Changing a nanobody against a winged helix-turn-helix protein

The target, a winged helix-turn-helix domain-containing protein from Holdemanella: MLKENIVDDSYLQFQDILLNKKEETLSCKNIKYQLSKYECSILSLLIRSELNTVPIWLVIEKVWQNMVDVDVKTVSLYISYVNRKLKALDSKAYIKFDEENIELCVNI

The starting nanobody: QVQLVESGGGLVQAGGSLRLSCAASGRTARLLLMAWFRQAPGKEREFVAAVLKSGSTKYADSVKGRFTISRDNAKNTVFLQMNSLKPEDTAVYYCAASTRYRLRTSEDYYDYWGQGTQVTVSS

Predicted starting complex, target first:
Amino acid sequence: MLKENIVDDSYLQFQDILLNKKEETLSCKNIKYQLSKYECSILSLLIRSELNTVPIWLVIEKVWQNMVDVDVKTVSLYISYVNRKLKALDSKAYIKFDEENIELCVNI
Amino acid sequence: QVQLVESGGGLVQAGGSLRLSCAASGRTARLLLMAWFRQAPGKEREFVAAVLKSGSTKYADSVKGRFTISRDNAKNTVFLQMNSLKPEDTAVYYCAASTRYRLRTSEDYYDYWGQGTQVTVSS
Repeated sequence: MLKENIVDDSYLQFQDILLNKKEETLSCKNIKYQLSKYECSILSLLIRSELNTVPIWLVIEKVWQNMVDVDVKTVSLYISYVNRKLKALDSKAYIKFDEENIELCVNI
Repeated sequence: QVQLVESGGGLVQAGGSLRLSCAASGRTARLLLMAWFRQAPGKEREFVAAVLKSGSTKYADSVKGRFTISRDNAKNTVFLQMNSLKPEDTAVYYCAASTRYRLRTSEDYYDYWGQGTQVTVSS
């Protein structure tokens, strides 16, 4: 018989944060914020990536699929939005970036 | 600040080969698109080839099958391998770069330009 055990993988966890991909929400310590679709996609990509690190060109390709003129400045702007929400949640997590990569990191 | 410096130009006989290099320096990690253009005397500058940081490429019809663009992301260098050269390929070849992630052939899309290197193909 066909298996009907549907596993909902909408939730991704990293340290003290929980990302709900369906609702596009970020939560920490029972506090929840709404994310934009781009913010949600960036976090999802980071949490699922090896070493929680992604080169910026790949972020553009995966998050802004079929967009014409997205550049590094656009990525930097959305990273700043996510970091603001992480700080407001009092999370240990933050996104570090340089001109080449982004990485989801933890403050000690 | 980004600087682009071309090298490898010169004089070559028709049917020969030449390899151009363009070294980028400064804030180079954000150069997501790099390209070669060329300008023959008395003509408008024209697109030759482009490569994204992913390795995806685009070529002008006039050079397809003869020219190959590539890049070394670690060294921030783009190359143009030019085979089966014709007198019509004689031009100043310019390296160009953009911070935007899309293969484009228009000069206006590129924000950074080198000084050019002369390629002369004799018959």

The target site combines hydrophobic W57, I60 and V72 and acidic E61, all on helices, with loops carrying acidic D69, D71, E99 and E100. The nanobody's CDR1 lies against E99, E100 and V72, its CDR2 against W57, and its CDR3 reaches from W57 to the loop around D69. Numbering is sequential along each chain and follows no antibody scheme.

All structures and outcomes here are computed predictions, not laboratory measurements. Each variant is made from, and compared with, the incumbent, the best design so far.

1. Problem: What does R27Y+S54W+T99P do to the starting design? Solution: It brings a large predicted loss, with no reliable binding pose. Tyrosine cannot keep the salt bridge from binder R27 to target E99, tryptophan may crowd target W57, and proline may distort CDR3. Any of these could be responsible.

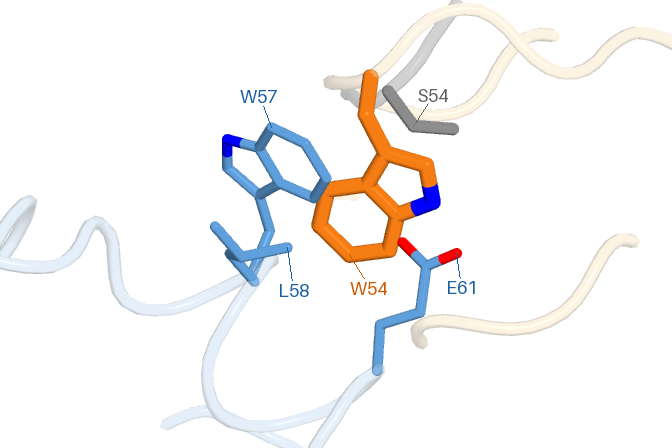
S54W overlaid on the earlier pose near target W57, L58 and E61, with the old side chain gray, the new one orange and target residues blue. Each close-up shows one of several predicted models, with close polar atoms joined by dashes; the discussion ignores those that don't recur across predictions.

2. Problem: How does S54G+R104K fare? Solution: It comes out ahead in the prediction and becomes the incumbent. Binder S54 rested on target W57, which glycine only grazes, and position 104 stays marginal near target D69. Binder K53 gains a salt bridge to target E100, perhaps because glycine lets CDR2 settle differently.

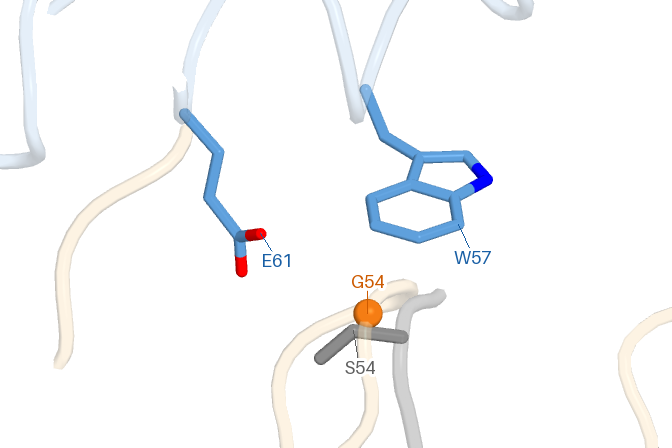
S54G beside target W57 and E61.

3. Problem: What follows from K53Y+G54S in CDR2? Solution: The pair is predicted to be very harmful, and the nanobody cannot be placed with confidence. Binder K53 lay against target W57 while pairing with E100. Tyrosine offers packing but no positive charge, a plausible cause, though the restored serine may contribute.

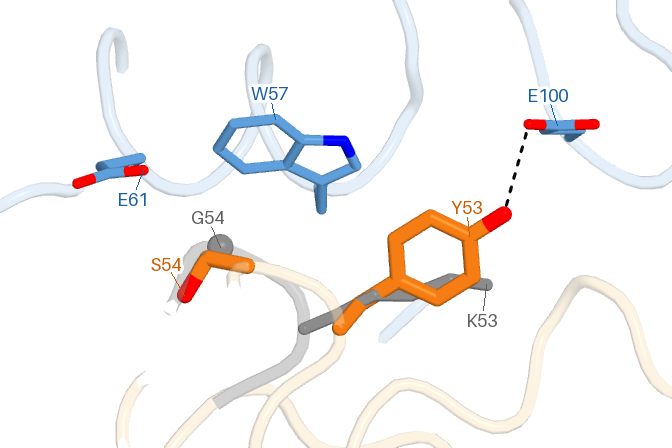
K53Y+G54S with target W57, E61 and E100.

4. Problem: Does A29G+R30L+L32I in CDR1 help or hurt? Solution: It falls far behind in the prediction, without a dependable pose. Glycine removes the methyl group that sat against target E99 and E100, and may loosen the loop. Binder R30 and L32 made only light contacts, which say little about their share of the loss.

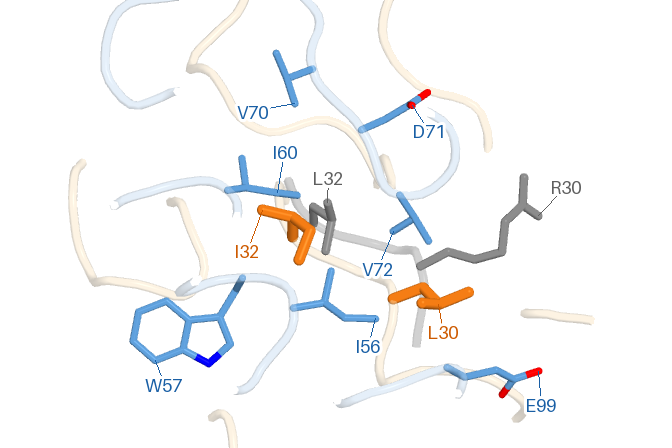
R30L+L32I near target I60, V70, D71, V72 and E99.

5. Problem: What about R27K+S56I+Y101I, one change in each CDR? Solution: The predicted loss is large, and no convincing complex forms. Binder Y101 packed against target W57, I60 and E61 and hydrogen-bonded to E61. Isoleucine has neither ring nor hydroxyl, making it the leading suspect, although the accompanying changes near target E99 and E61 are not cleared.

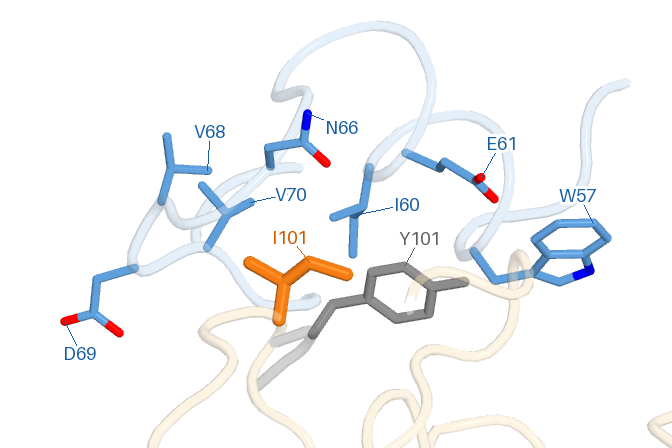
Y101I among target W57, I60, E61 and V70.

6. Problem: Where does R30Y+G54S+Y101S land? Solution: It comes out behind in the prediction. Binder S101 hydrogen-bonds to the backbone of target V68 and V70 but gives up the tyrosine's contacts with W57, I60 and E61. Binder K53 and R102 also lose their salt bridges. New packing by binder Y30 and S54, and a bridge from binder R100 to target D69, apparently cannot compensate.

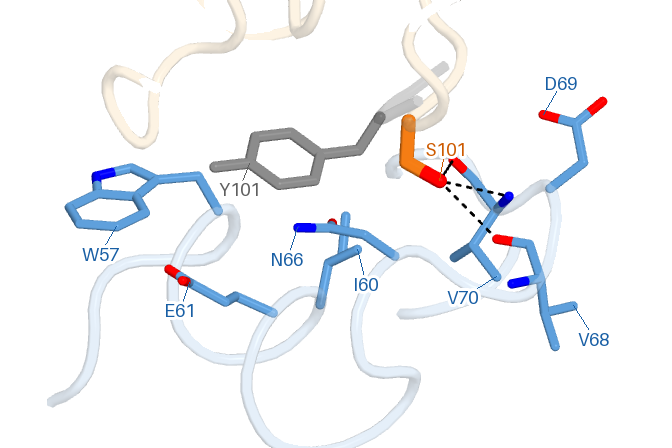
Y101S with target W57, I60, E61, V68 and V70.

7. Problem: What is the effect of A29V+R102S? Solution: It is predicted to be harmful. Serine drops the salt bridge to target D69, and valine touches target E99 but no longer E100. Binder R100 picks up D69, yet binder Y109 lets go of it and K53 loses its bridge to target E100. The damage seems to spread beyond the changed positions.

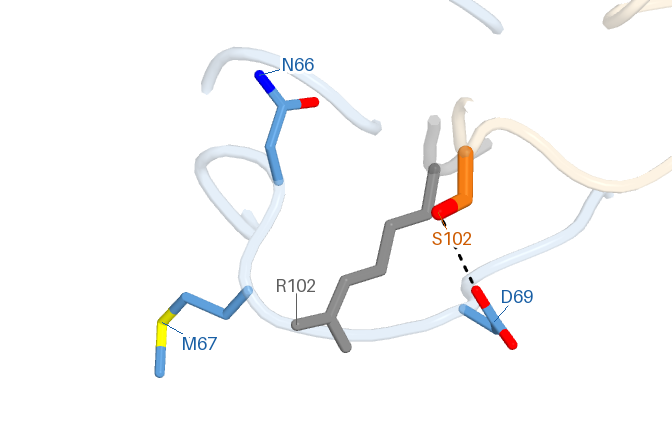
R102S near target N66, M67 and D69.

8. Problem: How does A29S+R100K compare? Solution: It is a predicted gain, and both changes carry forward. Serine keeps alanine's packing against target E99 and E100 and adds a hydrogen bond to E99. Binder K100 rests on target D69, which the arginine only brushed. Both suit an acidic surface, and either could explain the gain.

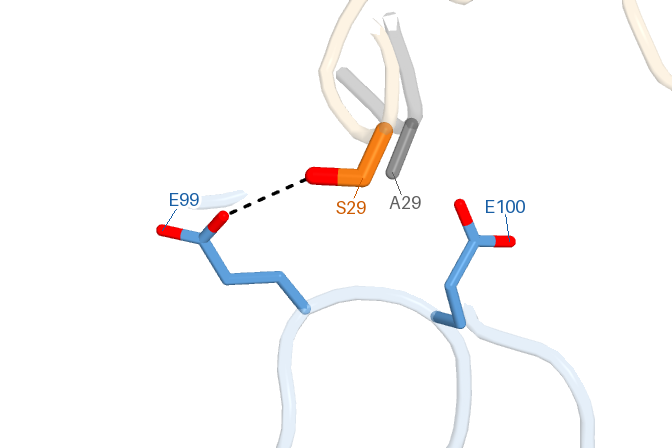
A29S beside target E99 and E100.

9. Problem: What happens with S29I+Y109F? Solution: It comes out far behind in the prediction, with no trustworthy pose. Each change removes a hydroxyl from a hydrogen-bonding residue: binder S29 bonded to target E99, and binder Y109 to target D69. Facing these carboxylates with nonpolar groups is probably costly.

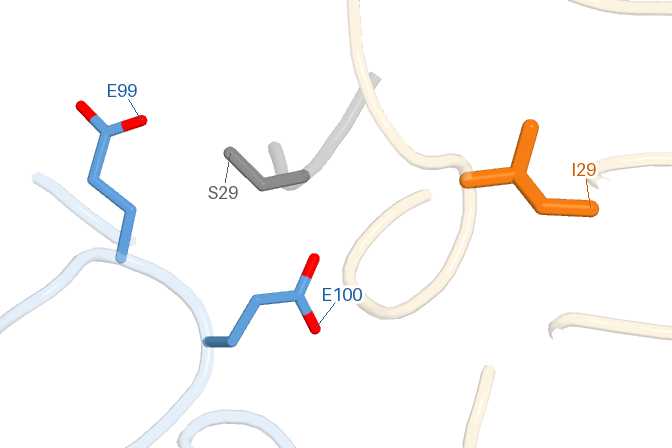
S29I overlaid on the earlier pose beside target E99 and E100.

10. Problem: Which way does R27H+R30V+S56R go? Solution: It is predicted to be helpful and becomes the incumbent. Histidine trades a salt bridge to target E99 for a hydrogen bond and packing. Valine also gives up a bridge to E99, but removes a positive charge close to target K73. Binder position 56, previously without a steady partner, now pairs with target E61. Better placement of charge may be the benefit.

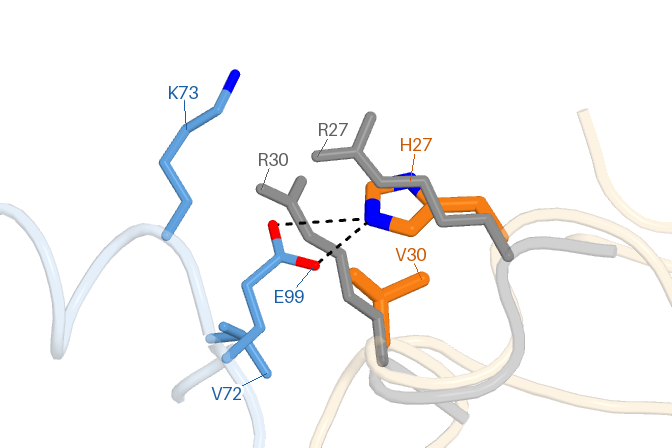
R27H+R30V with target V72, K73 and E99.

11. Problem: What does L32H+R56K+R102N bring? Solution: It brings a large predicted loss. Lysine preserves the salt bridge to target E61, so suspicion falls on the other changes. Histidine loses leucine's packing against target D71 and V72, and neutral asparagine replaces the bridge to target D69 with glancing contacts.

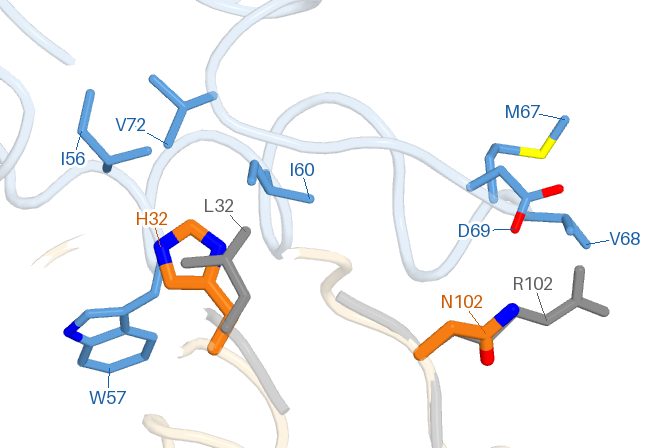
L32H+R102N near target W57, I60, M67, D69 and V72.

12. Problem: How does the design respond to G54D+Y109F? Solution: The pair is predicted to be very harmful, leaving the pose uncertain. Where glycine skimmed target W57, aspartate adds a negative charge that nearby E61 may repel. Phenylalanine again lacks a hydroxyl for target D69, though its effect is never seen alone.

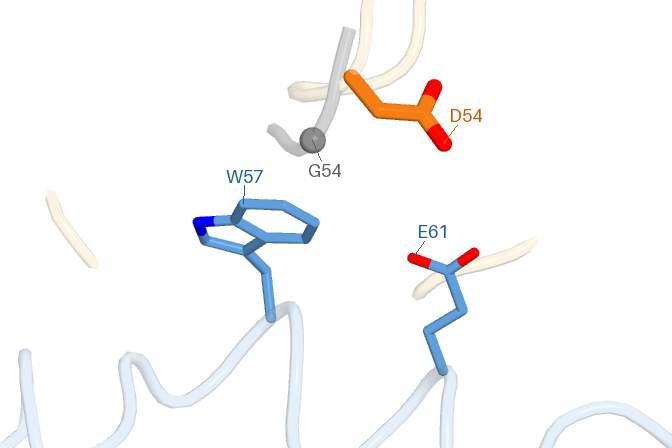
G54D beside target W57 and E61.

13. Problem: What should we expect from L32V+G54L? Solution: It lands far behind in the prediction, and no reliable complex emerges. Valine may be too short to reach target D71 and V72 as binder L32 did, while leucine at 54 adds bulk beside target W57 and removes glycine's backbone freedom.

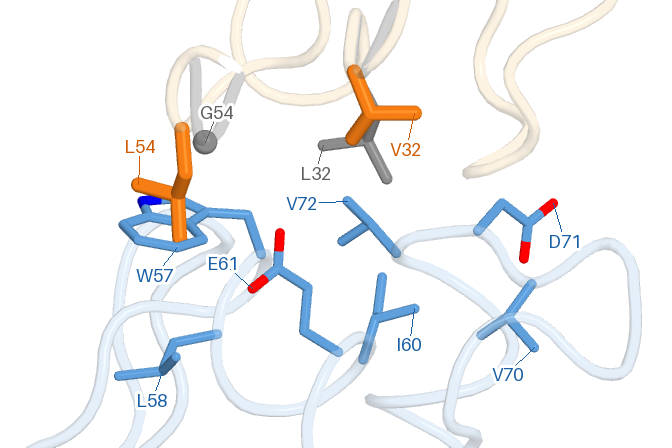
L32V+G54L overlaid on the earlier pose near target W57, E61, D71 and V72.

14. Problem: What comes of S29E+L32P+Y101F? Solution: The result is a large predicted loss with no credible pose. Glutamate puts a like charge beside target E99, proline may bend CDR1 away from target D71 and V72, and phenylalanine keeps the ring but cannot make tyrosine's hydrogen bond to target E61. These effects cannot be separated.

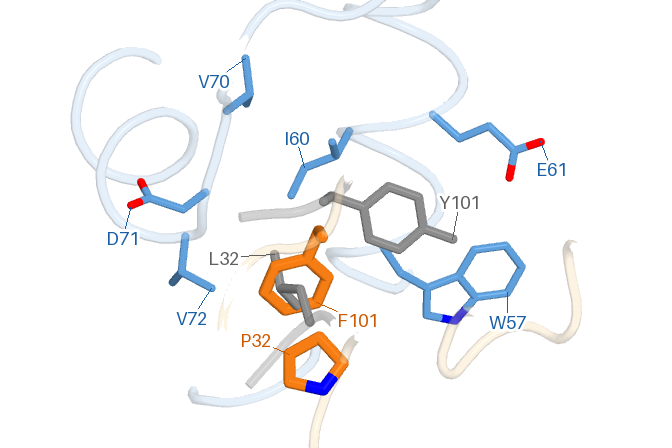
L32P+Y101F among target W57, I60, E61, D71 and V72.

15. Problem: Where does G54A+T99I stand against the incumbent? Solution: It stands far behind in the prediction. Alanine now presses on target W57, while binder I99, like the threonine, only skirts target V70 and D71. Binder K53 loses its bridge to target E100, and binder Y101 its packing on W57. Even a methyl group at 54 may shift the fit, though isoleucine could also disturb CDR3.

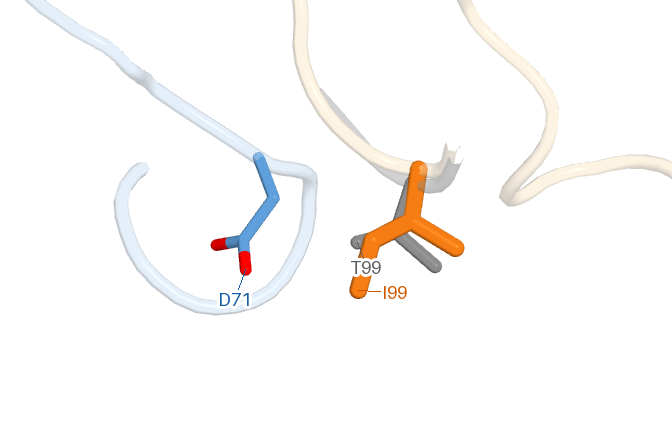
T99I beside target D71.

16. Problem: How does S29R+L32M turn out? Solution: It is predicted to be harmful. Despite its charge, arginine only grazes target D98, E99 and E100, and serine's hydrogen bond is gone. Methionine lies against target W57 instead of D71 and V72. Binder V30 gains packing on V72, apparently too little to make up the difference.

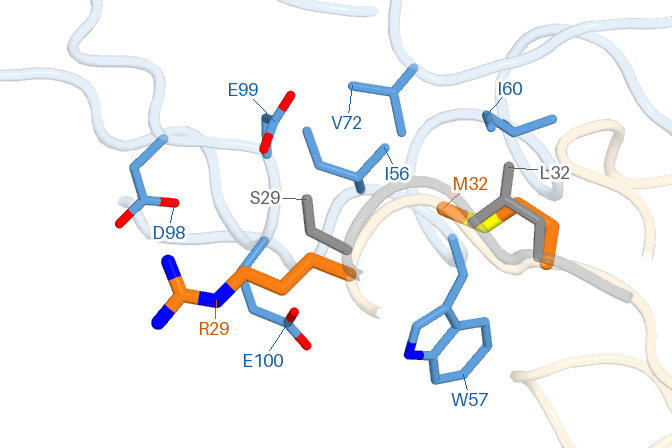
S29R+L32M with target W57, V72, D98, E99 and E100.

The best design overall is variant 10, carrying R27H+A29S+R30V+S54G+S56R+R100K+R104K. It comes out far ahead of the start in the prediction, with a confidently modelled interface.

Its sequence: QVQLVESGGGLVQAGGSLRLSCAASGHTSVLLLMAWFRQAPGKEREFVAAVLKGGRTKYADSVKGRFTISRDNAKNTVFLQMNSLKPEDTAVYYCAASTKYRLKTSEDYYDYWGQGTQVTVSS

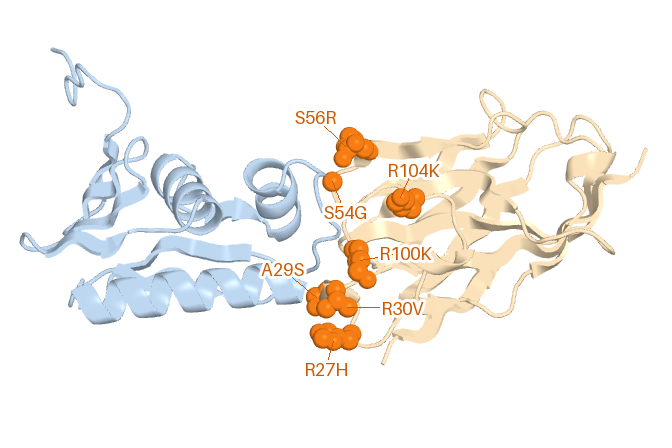
The whole final complex, with the target pale blue, the binder pale orange and side chains that differ from the start as orange spheres.

What does this target want? Because changes always came in groups, preferences at single positions are inferences. In CDR3, the predictions favor tyrosine at 101, packing against target W57 and I60, hydrogen-bonding to E61 and pairing backbones with V70. They also favor surrounding target D69 with binder K100, a positive R102 and the hydroxyl-bearing Y109.

In CDR2, they favor positive side chains at 53 and 56 for target E100 and E61, with glycine at 54. In CDR1, they favor hydrogen bonds to target E99 from histidine at 27 and a small serine at 29, an uncharged valine at 30, and leucine at 32 against target D71 and V72.

The predictions argue against bulk at binder positions 29 and 54, acidic side chains facing this acidic site, prolines in the contacting loops, and removing the hydroxyls and charges that meet target E61, D69 and E100.